# Shaping a minibinder against a Glycomyces DUF1844 protein

The target is a DUF1844 domain-containing protein from Glycomyces, possibly just one domain of it. Its binding site is a largely helical surface of nonpolar side chains, interspersed with polar groups and bordered by charged ones.

Target sequence: METPKAEYPELDQLADAITTLAGARHRIPLTQLLRETALNVLILSRIATNRLPDKLRKDDVEAAADHLVTQLRHAAWELPPPPTELPGPPQ

Starting binder, 94 residues: SDLEKAKELLKKLFDLGEELIDDDEVTEEEINEKLGEVKREIVNELGPDYKPMMIILVYAVLAIVMMSKAAPEYKEVFKEILEEVREIAEKALN

All structures and binding effects here are computed, so however plausible they seem, none has been measured. Each mutant makes replacements in the best binder so far, called the incumbent, and is compared with it.

## Helix 3 and its neighbours

With M53W+A70D, predicted affinity is much lower. Binder M53 originally rests against target I18, L21 and A22, and binder A70 against target D60 and V61. The mutant cannot be placed reliably. Tryptophan may be too bulky, or aspartate may be repelled by target D60, but the pair leaves the cause unresolved.

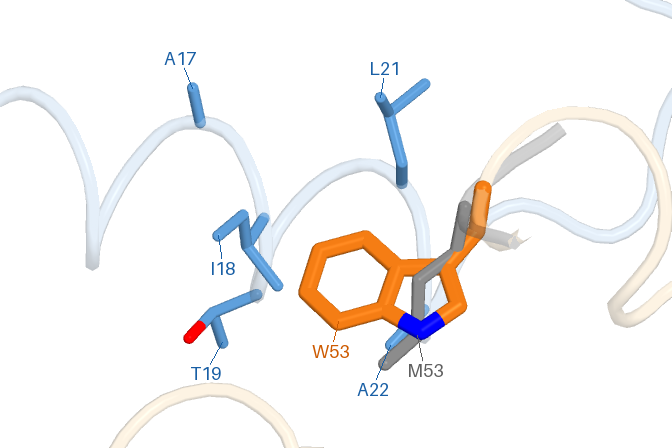
M53W overlaid on the earlier pose, with the old side chain gray, the new one orange, and target residues including I18, L21 and A22 blue. In every panel, a dashed line is a polar contact in that particular model; some don't hold up in repeat predictions, and the text doesn't count them.

N44A+Y59L is predicted to diminish binding. Binder position 44 has no consistent contact in either form, and leucine at 59 still meets target T37 and L72. Elsewhere, binder M67 loses target A65, so removing the aromatic ring may alter how helix 3 sits.

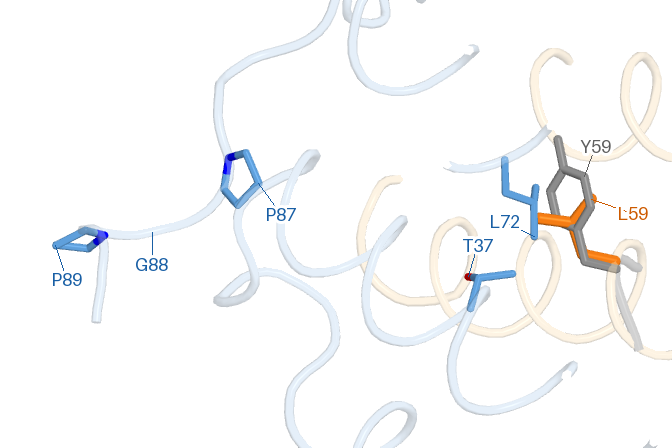
Y59L beside target T37 and L72.

Predicted affinity is far lower for Y59F+A63Q, and its bound arrangement is uncertain. Binder Y59 loses its hydroxyl near target T37, while the small A63, which lies against target V41, becomes long and polar. Crowding at 63 is a reasonable guess, though neither replacement is tested alone.

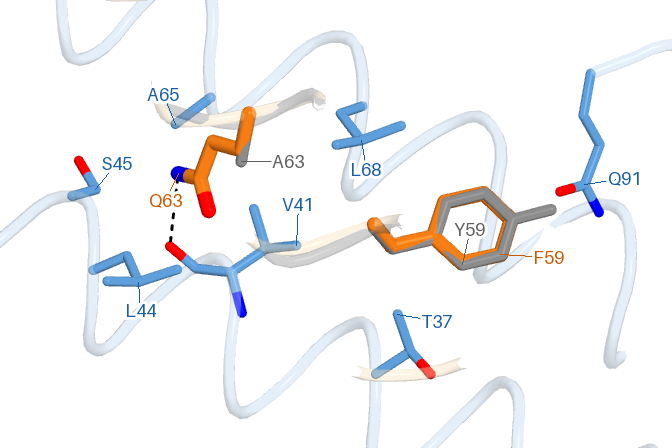
Y59F and A63Q with target T37, V41, L44 and L68.

L62Q is predicted to boost binding and becomes the incumbent. Glutamine keeps leucine's contact with target L68, and binder E28 gains a hydrogen bond to target H67. Glutamine's methylene groups can pack while its amide faces water, which may suit a partly exposed position.

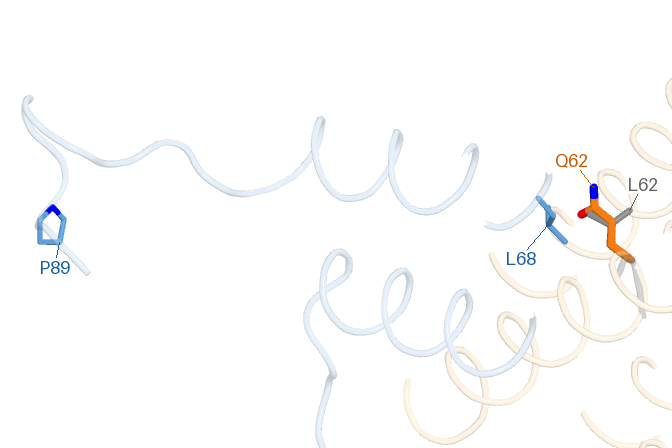
L62Q next to target L68 and P89.

M67V+Y74L gives much lower predicted affinity. In the incumbent, binder M67 reaches among target L44, S45, A48, V61 and A65, while binder Y74 covers target L52, P53 and R57. No dependable complex emerges for the mutant. Short, branched valine probably cannot match methionine's reach, although losing the ring at 74 may also matter.

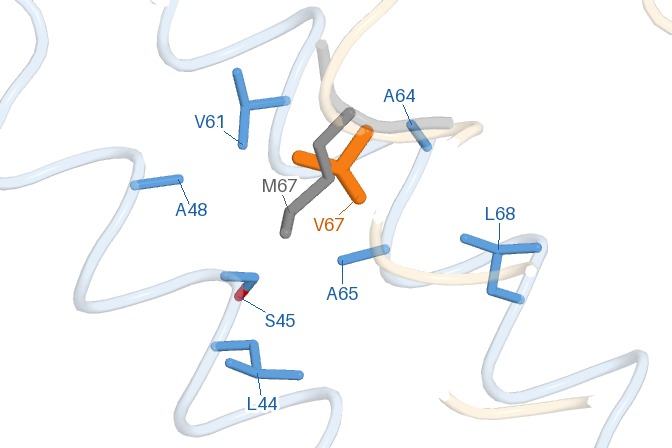
M67V amid target L44, S45, A48, V61 and A65.

E28R+I55M leaves predicted affinity about the same and is not kept. Arginine only grazes target H67, where glutamate makes a hydrogen bond, and methionine loosens isoleucine's contact with target L33. Both contacts appear dispensable, which cautions against crediting that hydrogen bond for the gain from L62Q.

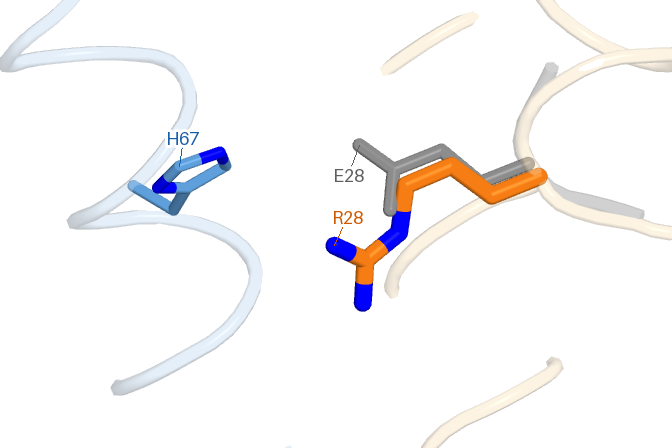
E28R near target H67.

## The loop and the ends of the interface

Predicted affinity is lower with E73W+Y74S. Tryptophan gives up binder E73's salt bridge to target R57 and hardly engages that residue. Serine loses R57 too, and only brushes target L52 and P53. Binder F78 picks up target L52, apparently too little to offset the lost charge pairing and ring contacts.

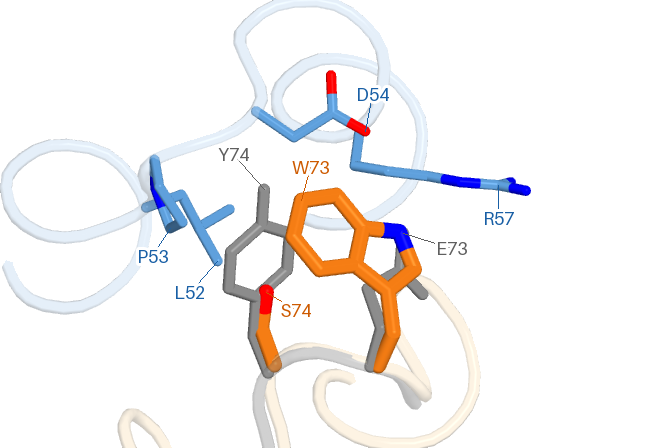
E73W and Y74S with target L52, P53, D54 and R57.

A71D+I88Y is predicted to diminish binding sharply. Binder A71 lies against target R57, and binder I88 fits among target L11, A15 and I18. Tyrosine may overfill that aliphatic patch, or aspartate may shed water without forming a good salt bridge. The mutant's placement is too uncertain to decide.

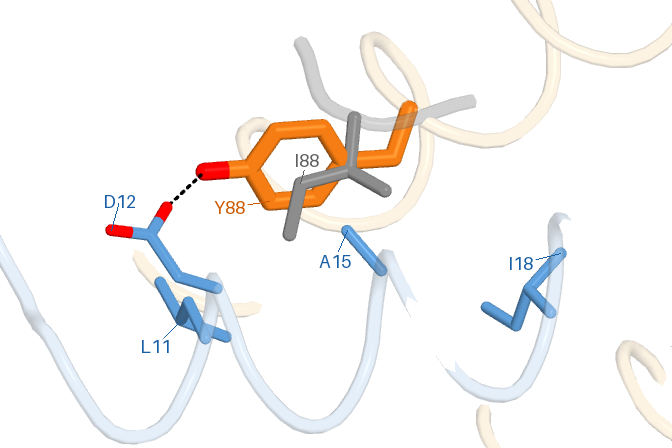
I88Y beside target L11, D12, A15 and I18.

M53F makes little difference to predicted affinity, so the incumbent stays. Phenylalanine retains target I18 and A22 but loses L21, suggesting that this patch accepts one hydrophobic side chain about as well as the other.

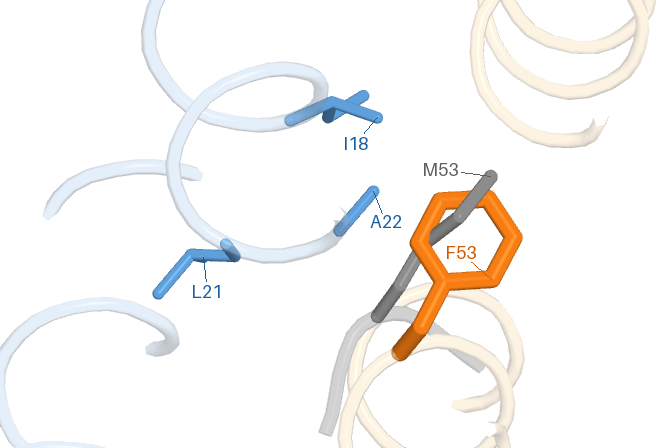
M53F against target I18, L21 and A22.

## The faces of helices 3 and 4

Predicted affinity is higher for I56S+Y74H, and both replacements carry forward. Serine trades isoleucine's packing against target L21, L33 and T37 for a hydrogen bond to T37. Histidine keeps a ring against target L52 and P53 but releases R57. Binder E80 gains a salt bridge to target R51, while binder E28 and L57 lose target H67 and I18, respectively. Partnering the threonine hydroxyl may help, but the credit cannot be divided.

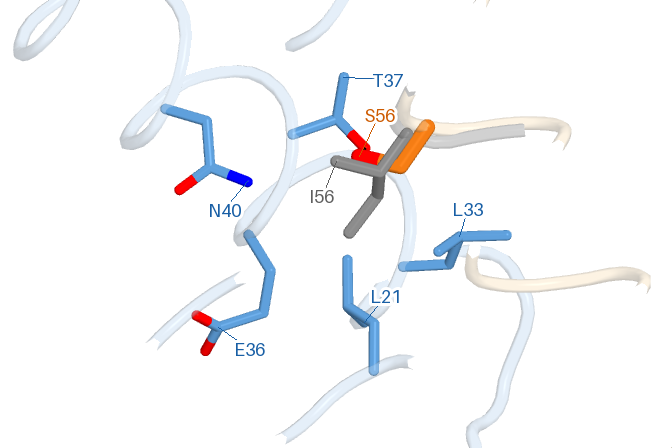
I56S among target L21, L33, T37 and N40.

I81Y+V85A is predicted to diminish binding greatly. Binder I81 nestles against target I47, A48 and R51, whereas binder V85 only skims target L14, I18 and L44. The mutant has no trustworthy bound model. Tyrosine could push the helices apart, and alanine could leave a cavity.

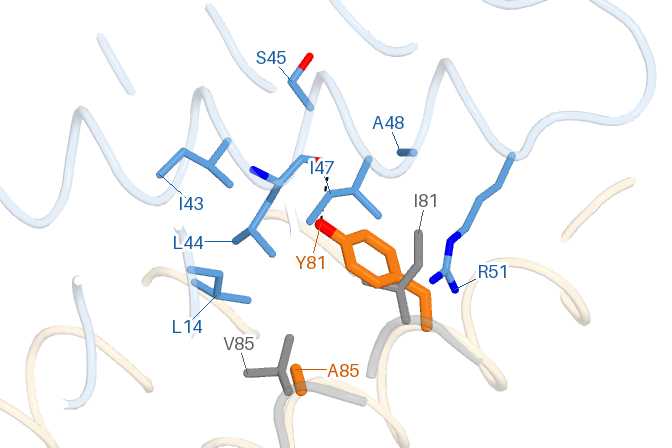
I81Y and V85A with target L14, L44, I47, A48 and R51.

M53F+A60K has higher predicted affinity and takes over as incumbent. Phenylalanine holds methionine's contacts with target I18, L21 and A22. Where alanine scarcely reaches target L44, lysine lies along I18, N40 and L44 and hydrogen-bonds to N40. Binder F78 also gains target L52 and V61. Since M53F alone is neutral in an earlier background, lysine is the likelier contributor, offering a long nonpolar stem and a polar tip.

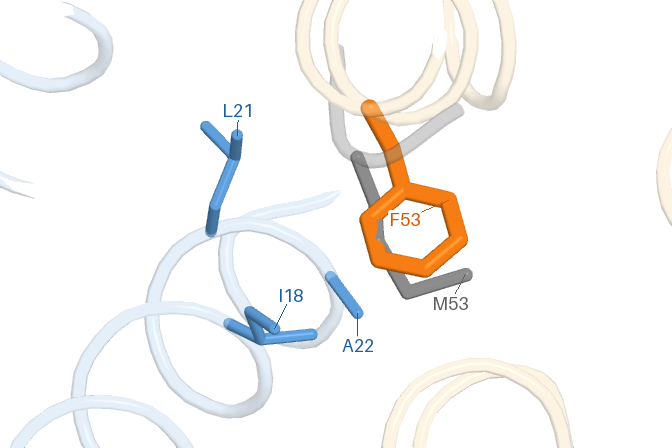
M53F with target I18, L21 and A22.

For F53I+S56N, predicted affinity is lower. Isoleucine keeps target L21 and A22 but loses I18. Asparagine touches target L21 and adds a hydrogen bond to N40 alongside the one to T37. Binder I55 and K60 also gain target L33 and L14, respectively. Added contacts thus guarantee nothing: poorer filling at 53, or the cost of burying an amide, may outweigh them.

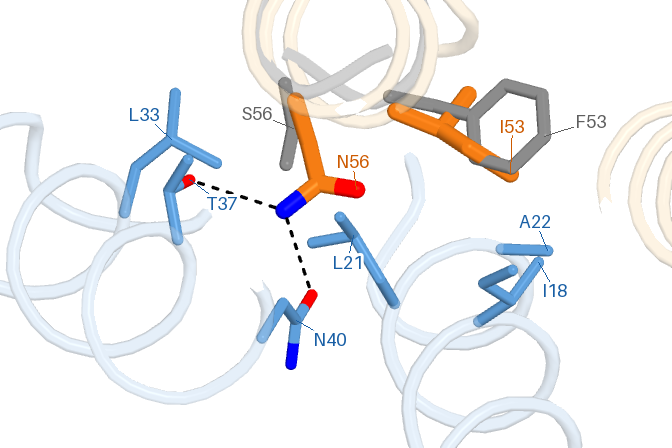
F53I and S56N near target I18, L21, A22, T37 and N40.

## The rim and the hydrophobic centre

D49W+V77A leaves predicted binding essentially unchanged and is set aside. Tryptophan keeps aspartate's contact with target R25 and adds H26. Alanine gives up valine's contact with target R51, and binder F78 loses target L52. The effects may cancel, or each may be small.

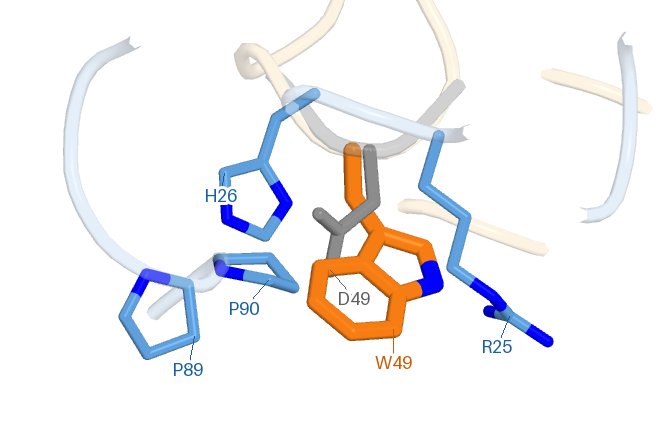
D49W beside target R25 and H26.

Predicted affinity holds steady with I64L, and the incumbent keeps isoleucine. Both isomers meet target L44, and although binder M67 loses target A48, the exact branching at 64 seems unimportant.

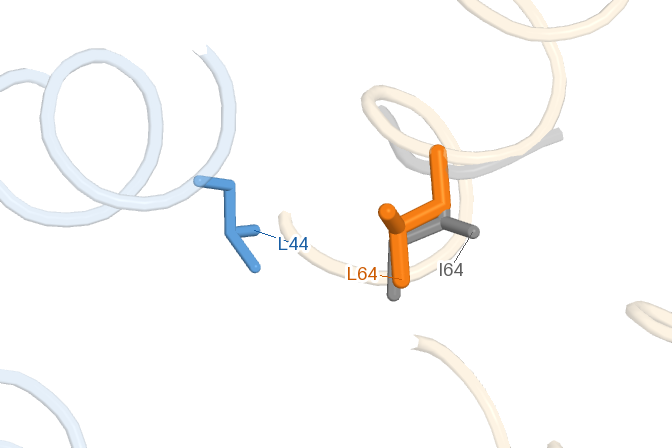
I64L against target L44.

With F78M, predicted affinity is far lower. Binder F78 spans target A48, L52 and V61, and without it the complex cannot be modelled with confidence. This lone replacement suggests that hydrophobicity is not enough: the broad, rigid ring probably fills the space or braces the binder as flexible methionine cannot.

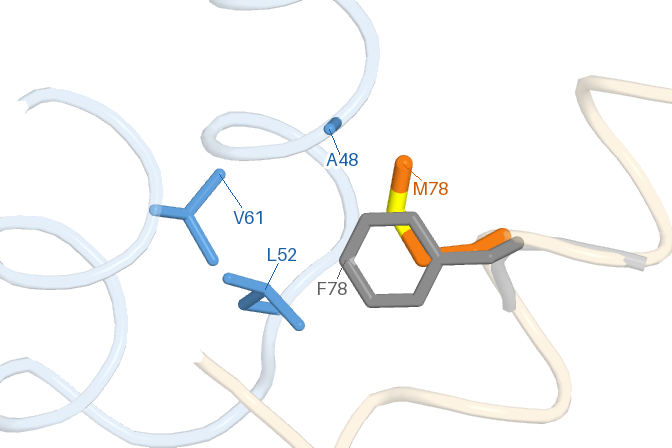
F78M overlaid on the earlier pose, with target A48, L52 and V61.

## The whole interface

The best design carries M53F+I56S+A60K+L62Q+Y74H, and its predicted affinity is much higher than the starting binder's.

Final sequence: SDLEKAKELLKKLFDLGEELIDDDEVTEEEINEKLGEVKREIVNELGPDYKPFMISLVYKVQAIVMMSKAAPEHKEVFKEILEEVREIAEKALN

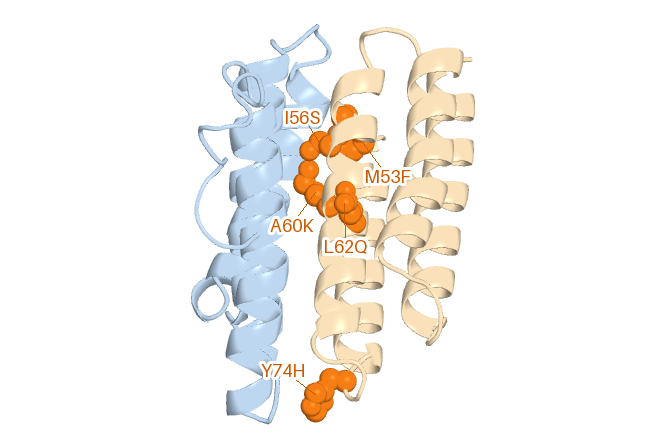
The final complex, with the target pale blue, the binder pale orange and the side chains that differ from the start as orange spheres.

The predictions favor a closely fitted hydrophobic centre, with binder M67, F78 and I81 around target A48. The clearest evidence is for phenylalanine at 78. Around this centre, they favor phenylalanine or methionine at binder position 53, tyrosine at 59, isoleucine or leucine at 64, and isoleucine at 88.

They also favor well-placed polar groups: binder S56 and K60 hydrogen-bonding to target T37 and N40, binder Q62 beside target L68, and binder E73 and E84 pairing with target R57 and R51. A ring at binder position 74 covers target L52 and P53.

Although the evidence comes from paired replacements, the predictions argue against shortening binder M67, putting tyrosine at 81 or 88 or tryptophan at 53, and replacing the alanines at 63, 70 and 71 with larger polar or acidic side chains.